Shaping a minibinder for a bacterial transcriptional regulator

How can a small helical protein grip a helix on which greasy side chains lie close beside charged and polar ones? It must shield the first kind from water without stranding the second. That is the problem posed by this site on a bacterial transcriptional regulator.

Target sequence: MPYKEKTIEKKYYAIGEVAAMFNVATSLIRFWETEFDIIKPKKNRKGNRQFTIDDIENVKLIYHLVKERGFTLQGAKEMLKNDSSAVKDKMDMIDSLSRVREFLQELRQQIQ

Starting binder: VAARRRARAARLSPEKRRAFVEGALGLERQVRGREAYLESGGPLTERYPEDYRRFQREAARFAAPLQ

Backbone model:
Amino acid sequence: MPYKEKTIEKKYYAIGEVAAMFNVATSLIRFWETEFDIIKPKKNRKGNRQFTIDDIENVKLIYHLVKERGFTLQGAKEMLKNDSSAVKDKMDMIDSLSRVREFLQELRQQIQ
Amino acid sequence: VAARRRARAARLSPEKRRAFVEGALGLERQVRGREAYLESGGPLTERYPEDYRRFQREAARFAAPLQ
Repeated sequence: MPYKEKTIEKKYYAIGEVAAMFNVATSLIRFWETEFDIIKPKKNRKGNRQFTIDDIENVKLIYHLVKERGFTLQGAKEMLKNDSSAVKDKMDMIDSLSRVREFLQELRQQIQ
Repeated sequence: VAARRRARAARLSPEKRRAFVEGALGLERQVRGREAYLESGGPLTERYPEDYRRFQREAARFAAPLQ
């Protein structure tokens, strides 16, 4: 590269920084670490967790499934263990069912 | 569209509106149950594409009098 960019992206993030990104308690991030094998941050010499960008993307996936889509812990584990094709098919079916439910809710509200 | 539906719904008796709302709520619960099953790790079976079509048809049936 002919020169360095002015914007610096960190290689490692502390658990507090990760929790702040998702507006959750650090205890929740620690809990997800114990429950999901895709989050395995290395610890530095002081024993503090160091999250990589890949670790943060995995936290983002878990957050999406559990907090945004309403998956149970077991449901999220199942989705993360399957290949991407099976995950996509199940998500597509959930989305299709959700569209029907949302339509019924809107219709009901328009009648009341 | 929504305004047209509300106007047509206003011509229904209160009794008919309640019956329609109760029917829609019942179907919503059935759809939610299917979503919850899949969200809890339940396997996707051949029946779920047919379940989607069934629920879509029933939703259209509920909408038809208000179209």

Every structure and outcome here is a computed view of the interface, and none comes from an experiment. The binder has three helices and 67 residues. Below, residues numbered up to 67 are the binder's, and higher numbers are the target's. Each design is made from, and compared with, the best design so far.

Phe20, in binder helix 2, rests against target Leu107 and Ile111. Is p.Phe20Ile predicted to bind better than the start, worse, or the same?

Result: Far worse, so Phe20 stays. No reliable binding arrangement emerges. Isoleucine is also hydrophobic, so the likely trouble is its shape, which branches close to the backbone.

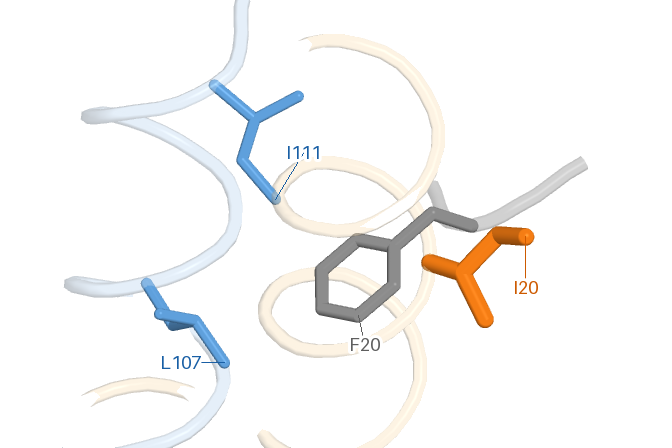
The p.Phe20Ile swap overlaid on the earlier pose, with the old side chain gray, the new one orange, and target Leu107 and Ile111 blue. In every panel, a dashed line is a polar contact in that particular model; the description keeps to bonds found in a majority of the models.

Glu28, in helix 2, touches Leu104 and Gln105 and forms a salt bridge with Arg108. Does p.Glu28Lys gain or lose predicted affinity?

Result: It loses a great deal and is dropped. The binder can no longer be placed with confidence, probably because lysine turns attraction to Arg108 into repulsion.

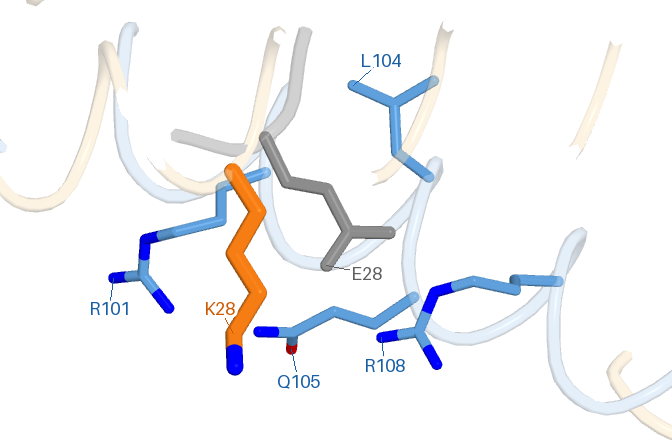
The p.Glu28Lys swap overlaid on the earlier pose, beside target Arg101, Leu104, Gln105 and Arg108.

Ala24, in helix 2, grazes Leu104 and Arg108, while Tyr48, in helix 3, lies against Met93 and Leu97. Imagine a design with both p.Ala24Val and p.Tyr48Val. How would its affinity compare?

Result: Predicted affinity is higher, and both swaps are kept. Val24 settles against Leu104, and Val48 touches only Met93. Binder Tyr52 picks up Met93 and Leu97, though Phe20 loses Leu107. Fuller packing at 24 or more room for Tyr52 could explain the gain, but neither swap can be credited alone.

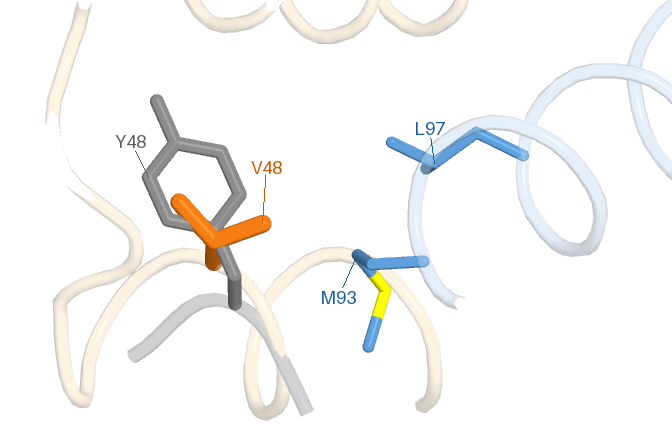
The p.Tyr48Val swap with target Met93 and Leu97.

Leu38, in helix 2, nestles among Lys90, Met93 and Ile94. How does p.Leu38Gln alter the way the binder recognises the target?

Result: Predicted recognition worsens sharply, and Leu38 stays. No dependable pose is found. A polar amide is presumably costly to bury where leucine meets a largely nonpolar surface.

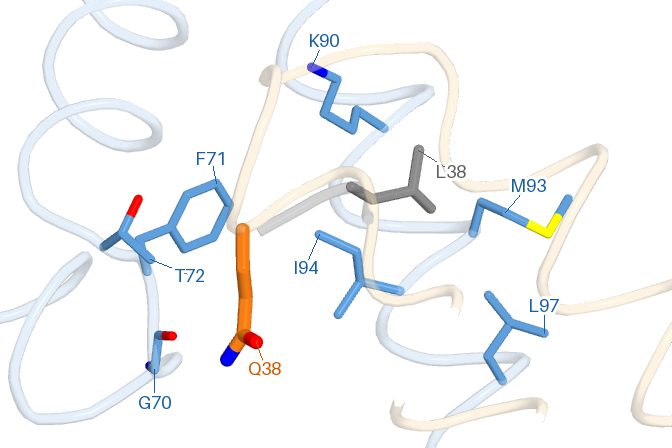
The p.Leu38Gln swap overlaid on the earlier pose, among target residues including Lys90, Met93 and Ile94.

Val21, in helix 2, contacts Arg108, Ile111 and Gln112. Is p.Val21Ala better than the best design so far, worse, or the same?

Result: Predicted binding is better, and the swap is carried forward. Ala21 only brushes Arg108 and Ile111, but Phe20 regains Leu107, Glu28 reaches Arg101, and Val31 meets Val100. The smaller side chain may let the rest of the helix seat more snugly.

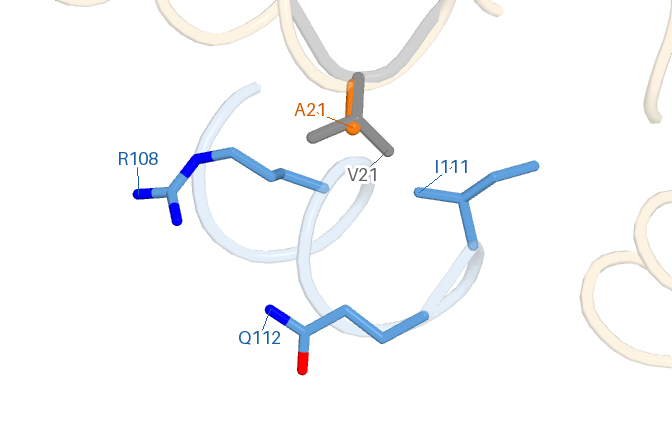
The p.Val21Ala swap with target Arg108, Ile111 and Gln112.

Glu39, in helix 2, touches Phe71 in a target loop and makes backbone hydrogen bonds to Thr72. Does p.Glu39Arg gain or lose affinity?

Result: It gains predicted affinity and is kept. Arg39 retains Phe71 and the backbone-to-backbone bond with Thr72, adds packing against Gly70 and Ile94, and hydrogen bonds to the backbone of Arg69. Its length and its ability to donate hydrogen bonds probably suit this loop.

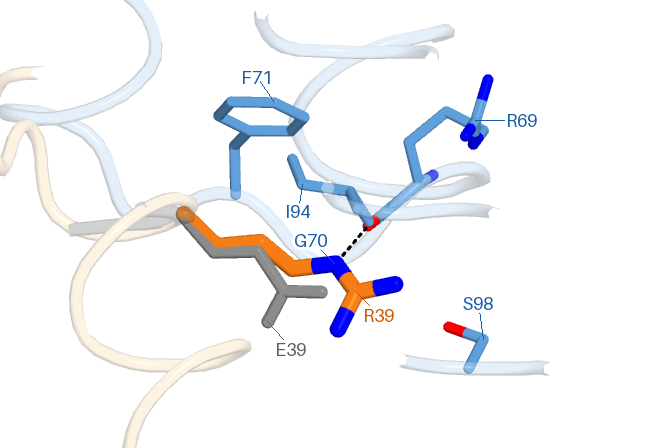
The p.Glu39Arg swap with target Arg69, Gly70, Phe71, Ile94 and Ser98.

In helix 2, Phe20 covers Leu107 and Ile111, and Arg34 leans on Leu97. Suppose a design carries p.Phe20Tyr and p.Arg34Lys. How would its affinity compare?

Result: Predicted affinity is comparable, and neither swap is adopted. Tyr20 touches Ile111 but not Leu107, and Lys34 still meets Leu97. Keeping an aromatic ring and a long positive side chain seems to preserve enough of the fit.

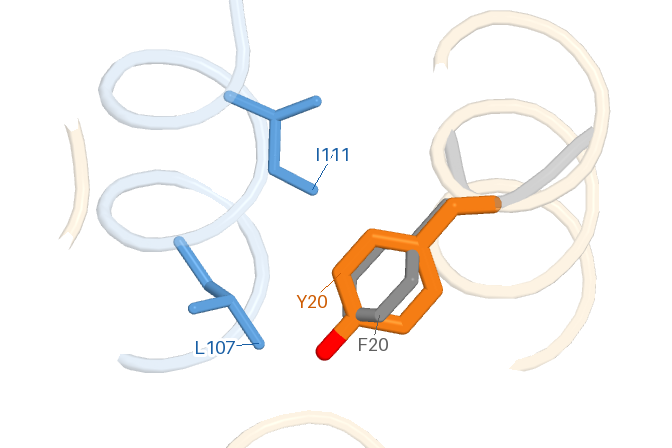
The p.Phe20Tyr swap with target Leu107 and Ile111.

Tyr52, in helix 3, spans Met93, Ser96, Leu97 and Val100. How does p.Tyr52Leu alter recognition?

Result: Modelled recognition is about the same, so Tyr52 stays. Leu52 keeps all those partners except Val100, and binder Arg5 gains contact with Phe103. Hydrophobic bulk appears to matter more here than the ring or its hydroxyl.

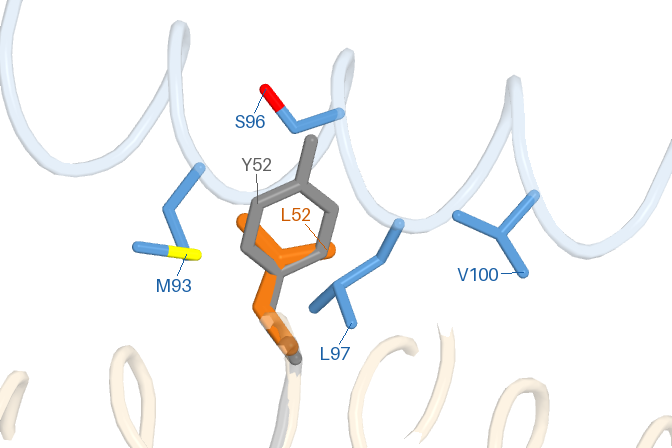
The p.Tyr52Leu swap with target Met93, Ser96, Leu97 and Val100.

Val31, midway along helix 2, sits against Leu97, Val100 and Arg101. Is p.Val31Ile better, worse, or the same for binding?

Result: About the same in the prediction, and Val31 stays. Ile31 has the same partners. Elsewhere some packing is gained, including binder Leu66 against Leu107, while Glu28 loses its hydrogen bond to Gln105. The extra carbon apparently fits without net benefit.

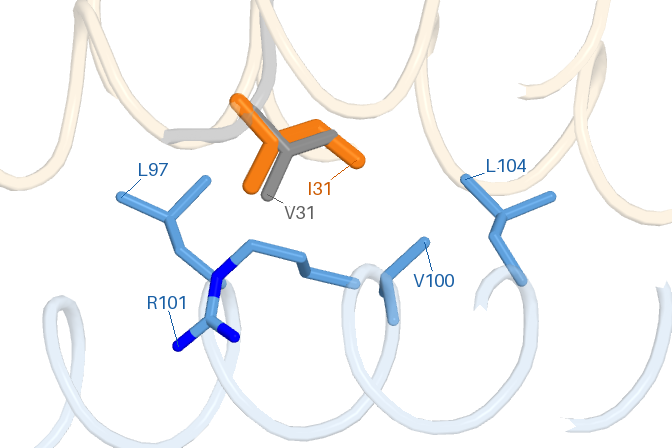
The p.Val31Ile swap with target Leu97, Val100, Arg101 and Leu104.

Ala2, at the start of helix 1, touches Gln110. Does p.Ala2Pro gain or lose affinity?

Result: Neither; predicted affinity is roughly unchanged, and Ala2 stays. Pro2 hardly reaches Gln110, and Val24 gains contact with Arg108. Proline is probably tolerated because a helix's first turn does not need the backbone amide hydrogen it lacks.

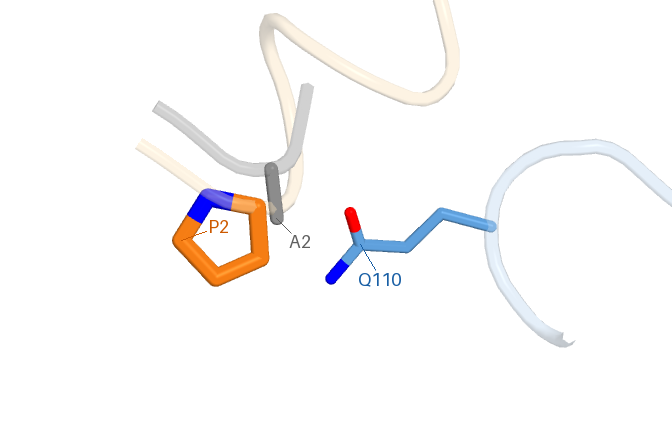
The p.Ala2Pro swap with target Gln110.

Phe62, in helix 3, makes only glancing contact with Leu107. Picture a design that differs solely by p.Phe62Leu. How would its affinity compare?

Result: Computed affinity is comparable, and Phe62 stays. Leu62 skims Leu104 instead. Binder Arg17 gains a hydrogen bond to the Ile111 backbone and Ala63 meets Leu107, while Ala59 loses Leu104. Neither side chain at 62 seems to bear much of the interface.

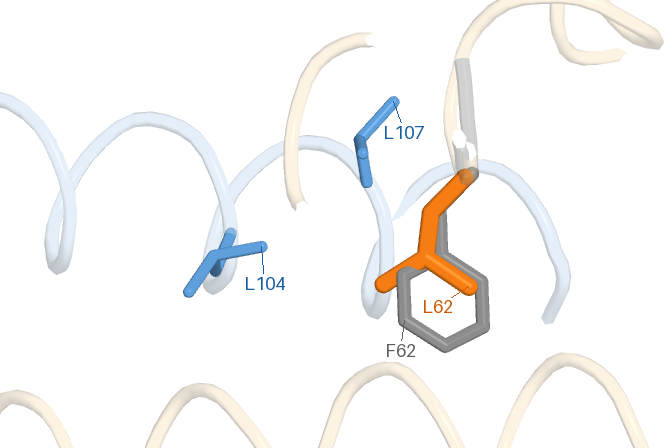
The p.Phe62Leu swap with target Leu104 and Leu107.

In helix 2, Phe20 contacts Leu107 and Ile111, and Val24 contacts Leu104. How do p.Phe20Leu and p.Val24Thr together alter recognition?

Result: Predicted recognition is essentially unchanged, and neither is kept. Leu20 holds only Ile111, but Thr24 now touches Leu107, as do binder Ala63 and Leu66, which may compensate. Leucine suits a helix better than isoleucine, a possible reason for their different fates at 20, though the second swap clouds the comparison.

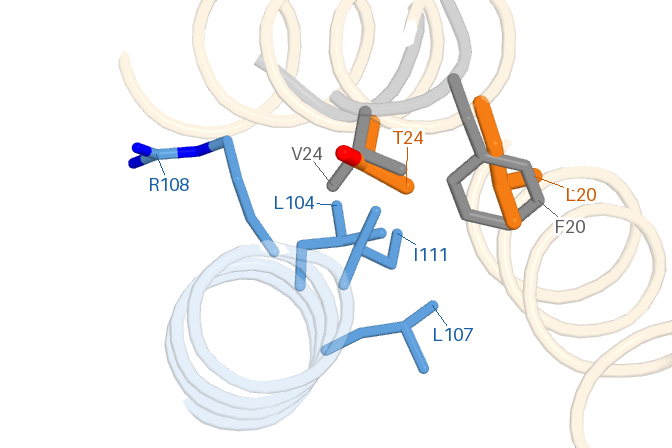
The p.Phe20Leu and p.Val24Thr swaps with target Leu104, Leu107, Arg108 and Ile111.

Arg6, in helix 1, lies against Gln110. Is p.Arg6His better than the best design so far, worse, or the same?

Result: Predicted binding is about the same, and Arg6 stays. His6 hydrogen bonds to the Gln110 backbone, while Phe20 loses Leu107. A bond at the rim may be worth little, since water can supply one too.

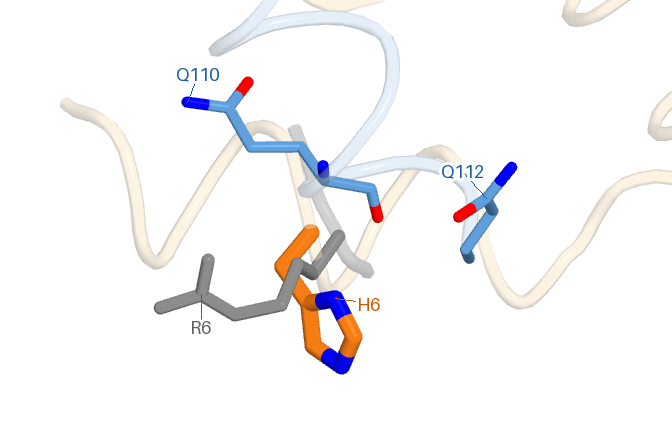
The p.Arg6His swap with target Gln110 and Gln112.

Leu38, late in helix 2, still meets Lys90, Met93 and Ile94. Does p.Leu38Pro gain or lose affinity?

Result: It loses heavily in predicted affinity and is discarded. There is no trustworthy pose from which to read contacts. Proline may distort the helix and, like glutamine, it gives up leucine's hydrophobic reach.

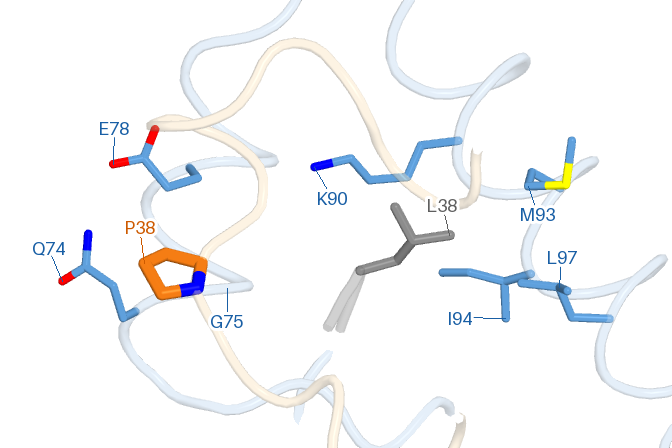
The p.Leu38Pro swap overlaid on the earlier pose, among target residues including Lys90, Met93 and Ile94.

Leu25, in helix 2, touches Arg108, and Ala63, in helix 3, touches Phe103. Imagine combining p.Leu25Ala with p.Ala63Asp. How would affinity compare?

Result: Predicted affinity is roughly unchanged, and the pair is set aside. Ala25 scarcely reaches Arg108, while Asp63 still meets Phe103. The leucine contact seems dispensable, and the new charge may remain exposed to water.

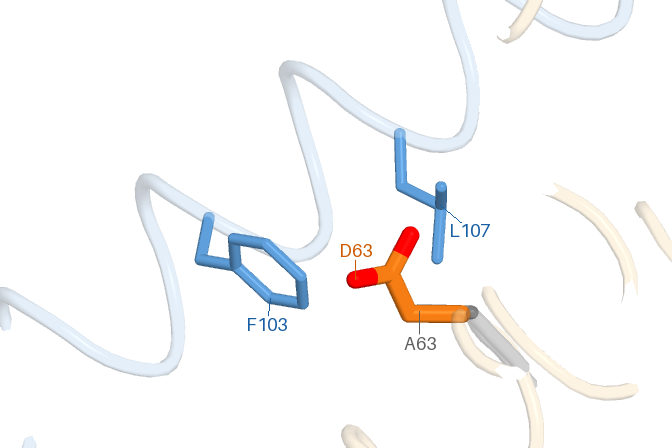
The p.Ala63Asp swap with target Phe103 and Leu107.

Leu12, in the loop after helix 1, has no lasting contact with the target. How does p.Leu12Ala alter recognition?

Result: Modelled recognition is much the same, and Leu12 stays. Ala12 has no steady partner either, which probably explains the tolerance. Elsewhere Arg39 comes near the like charge of Arg101 and Ala63 loses Phe103, with no evident cost.

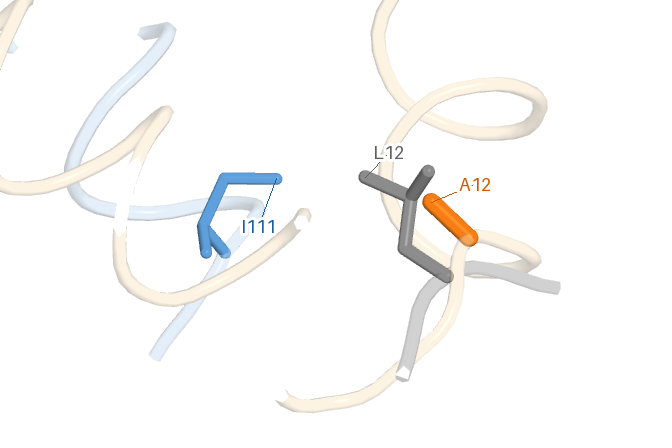
The p.Leu12Ala swap with target Ile111.

The best design overall carries p.Val21Ala, p.Ala24Val, p.Glu39Arg and p.Tyr48Val. It is predicted to bind far better than the start, and its interface is modelled with confidence.

Final binder: VAARRRARAARLSPEKRRAFAEGVLGLERQVRGREAYLRSGGPLTERVPEDYRRFQREAARFAAPLQ

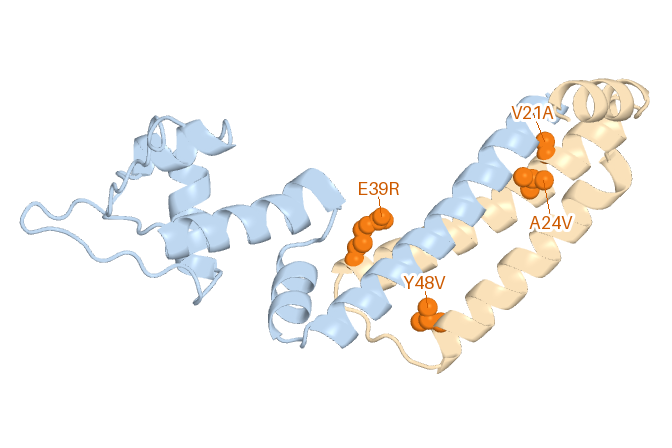
The whole final complex, with the target pale blue, the binder pale orange, and side chains that differ from the start as orange spheres.

The predictions favor a binder whose helices 2 and 3 cover the target's hydrophobic stripe from Met93 to Ile111. The positions most sensitive to the swaps tried all lie on helix 2. Position 38 calls for leucine against Met93 and Ile94, position 28 for glutamate opposite Arg108, and position 20 for phenylalanine near Ile111, although tyrosine and leucine each pass there in paired swaps.

Around these, the predictions favor a small alanine at 21, an arginine at 39 that reaches the target loop, and valines at 24 and 48, taken together. Hydrophobic packing at 31 and 52 allows some choice of side chain, and the swaps tried in helix 1 and its following loop make little difference. The things to avoid are isoleucine at 20, a reversed charge at 28, and glutamine or proline at 38.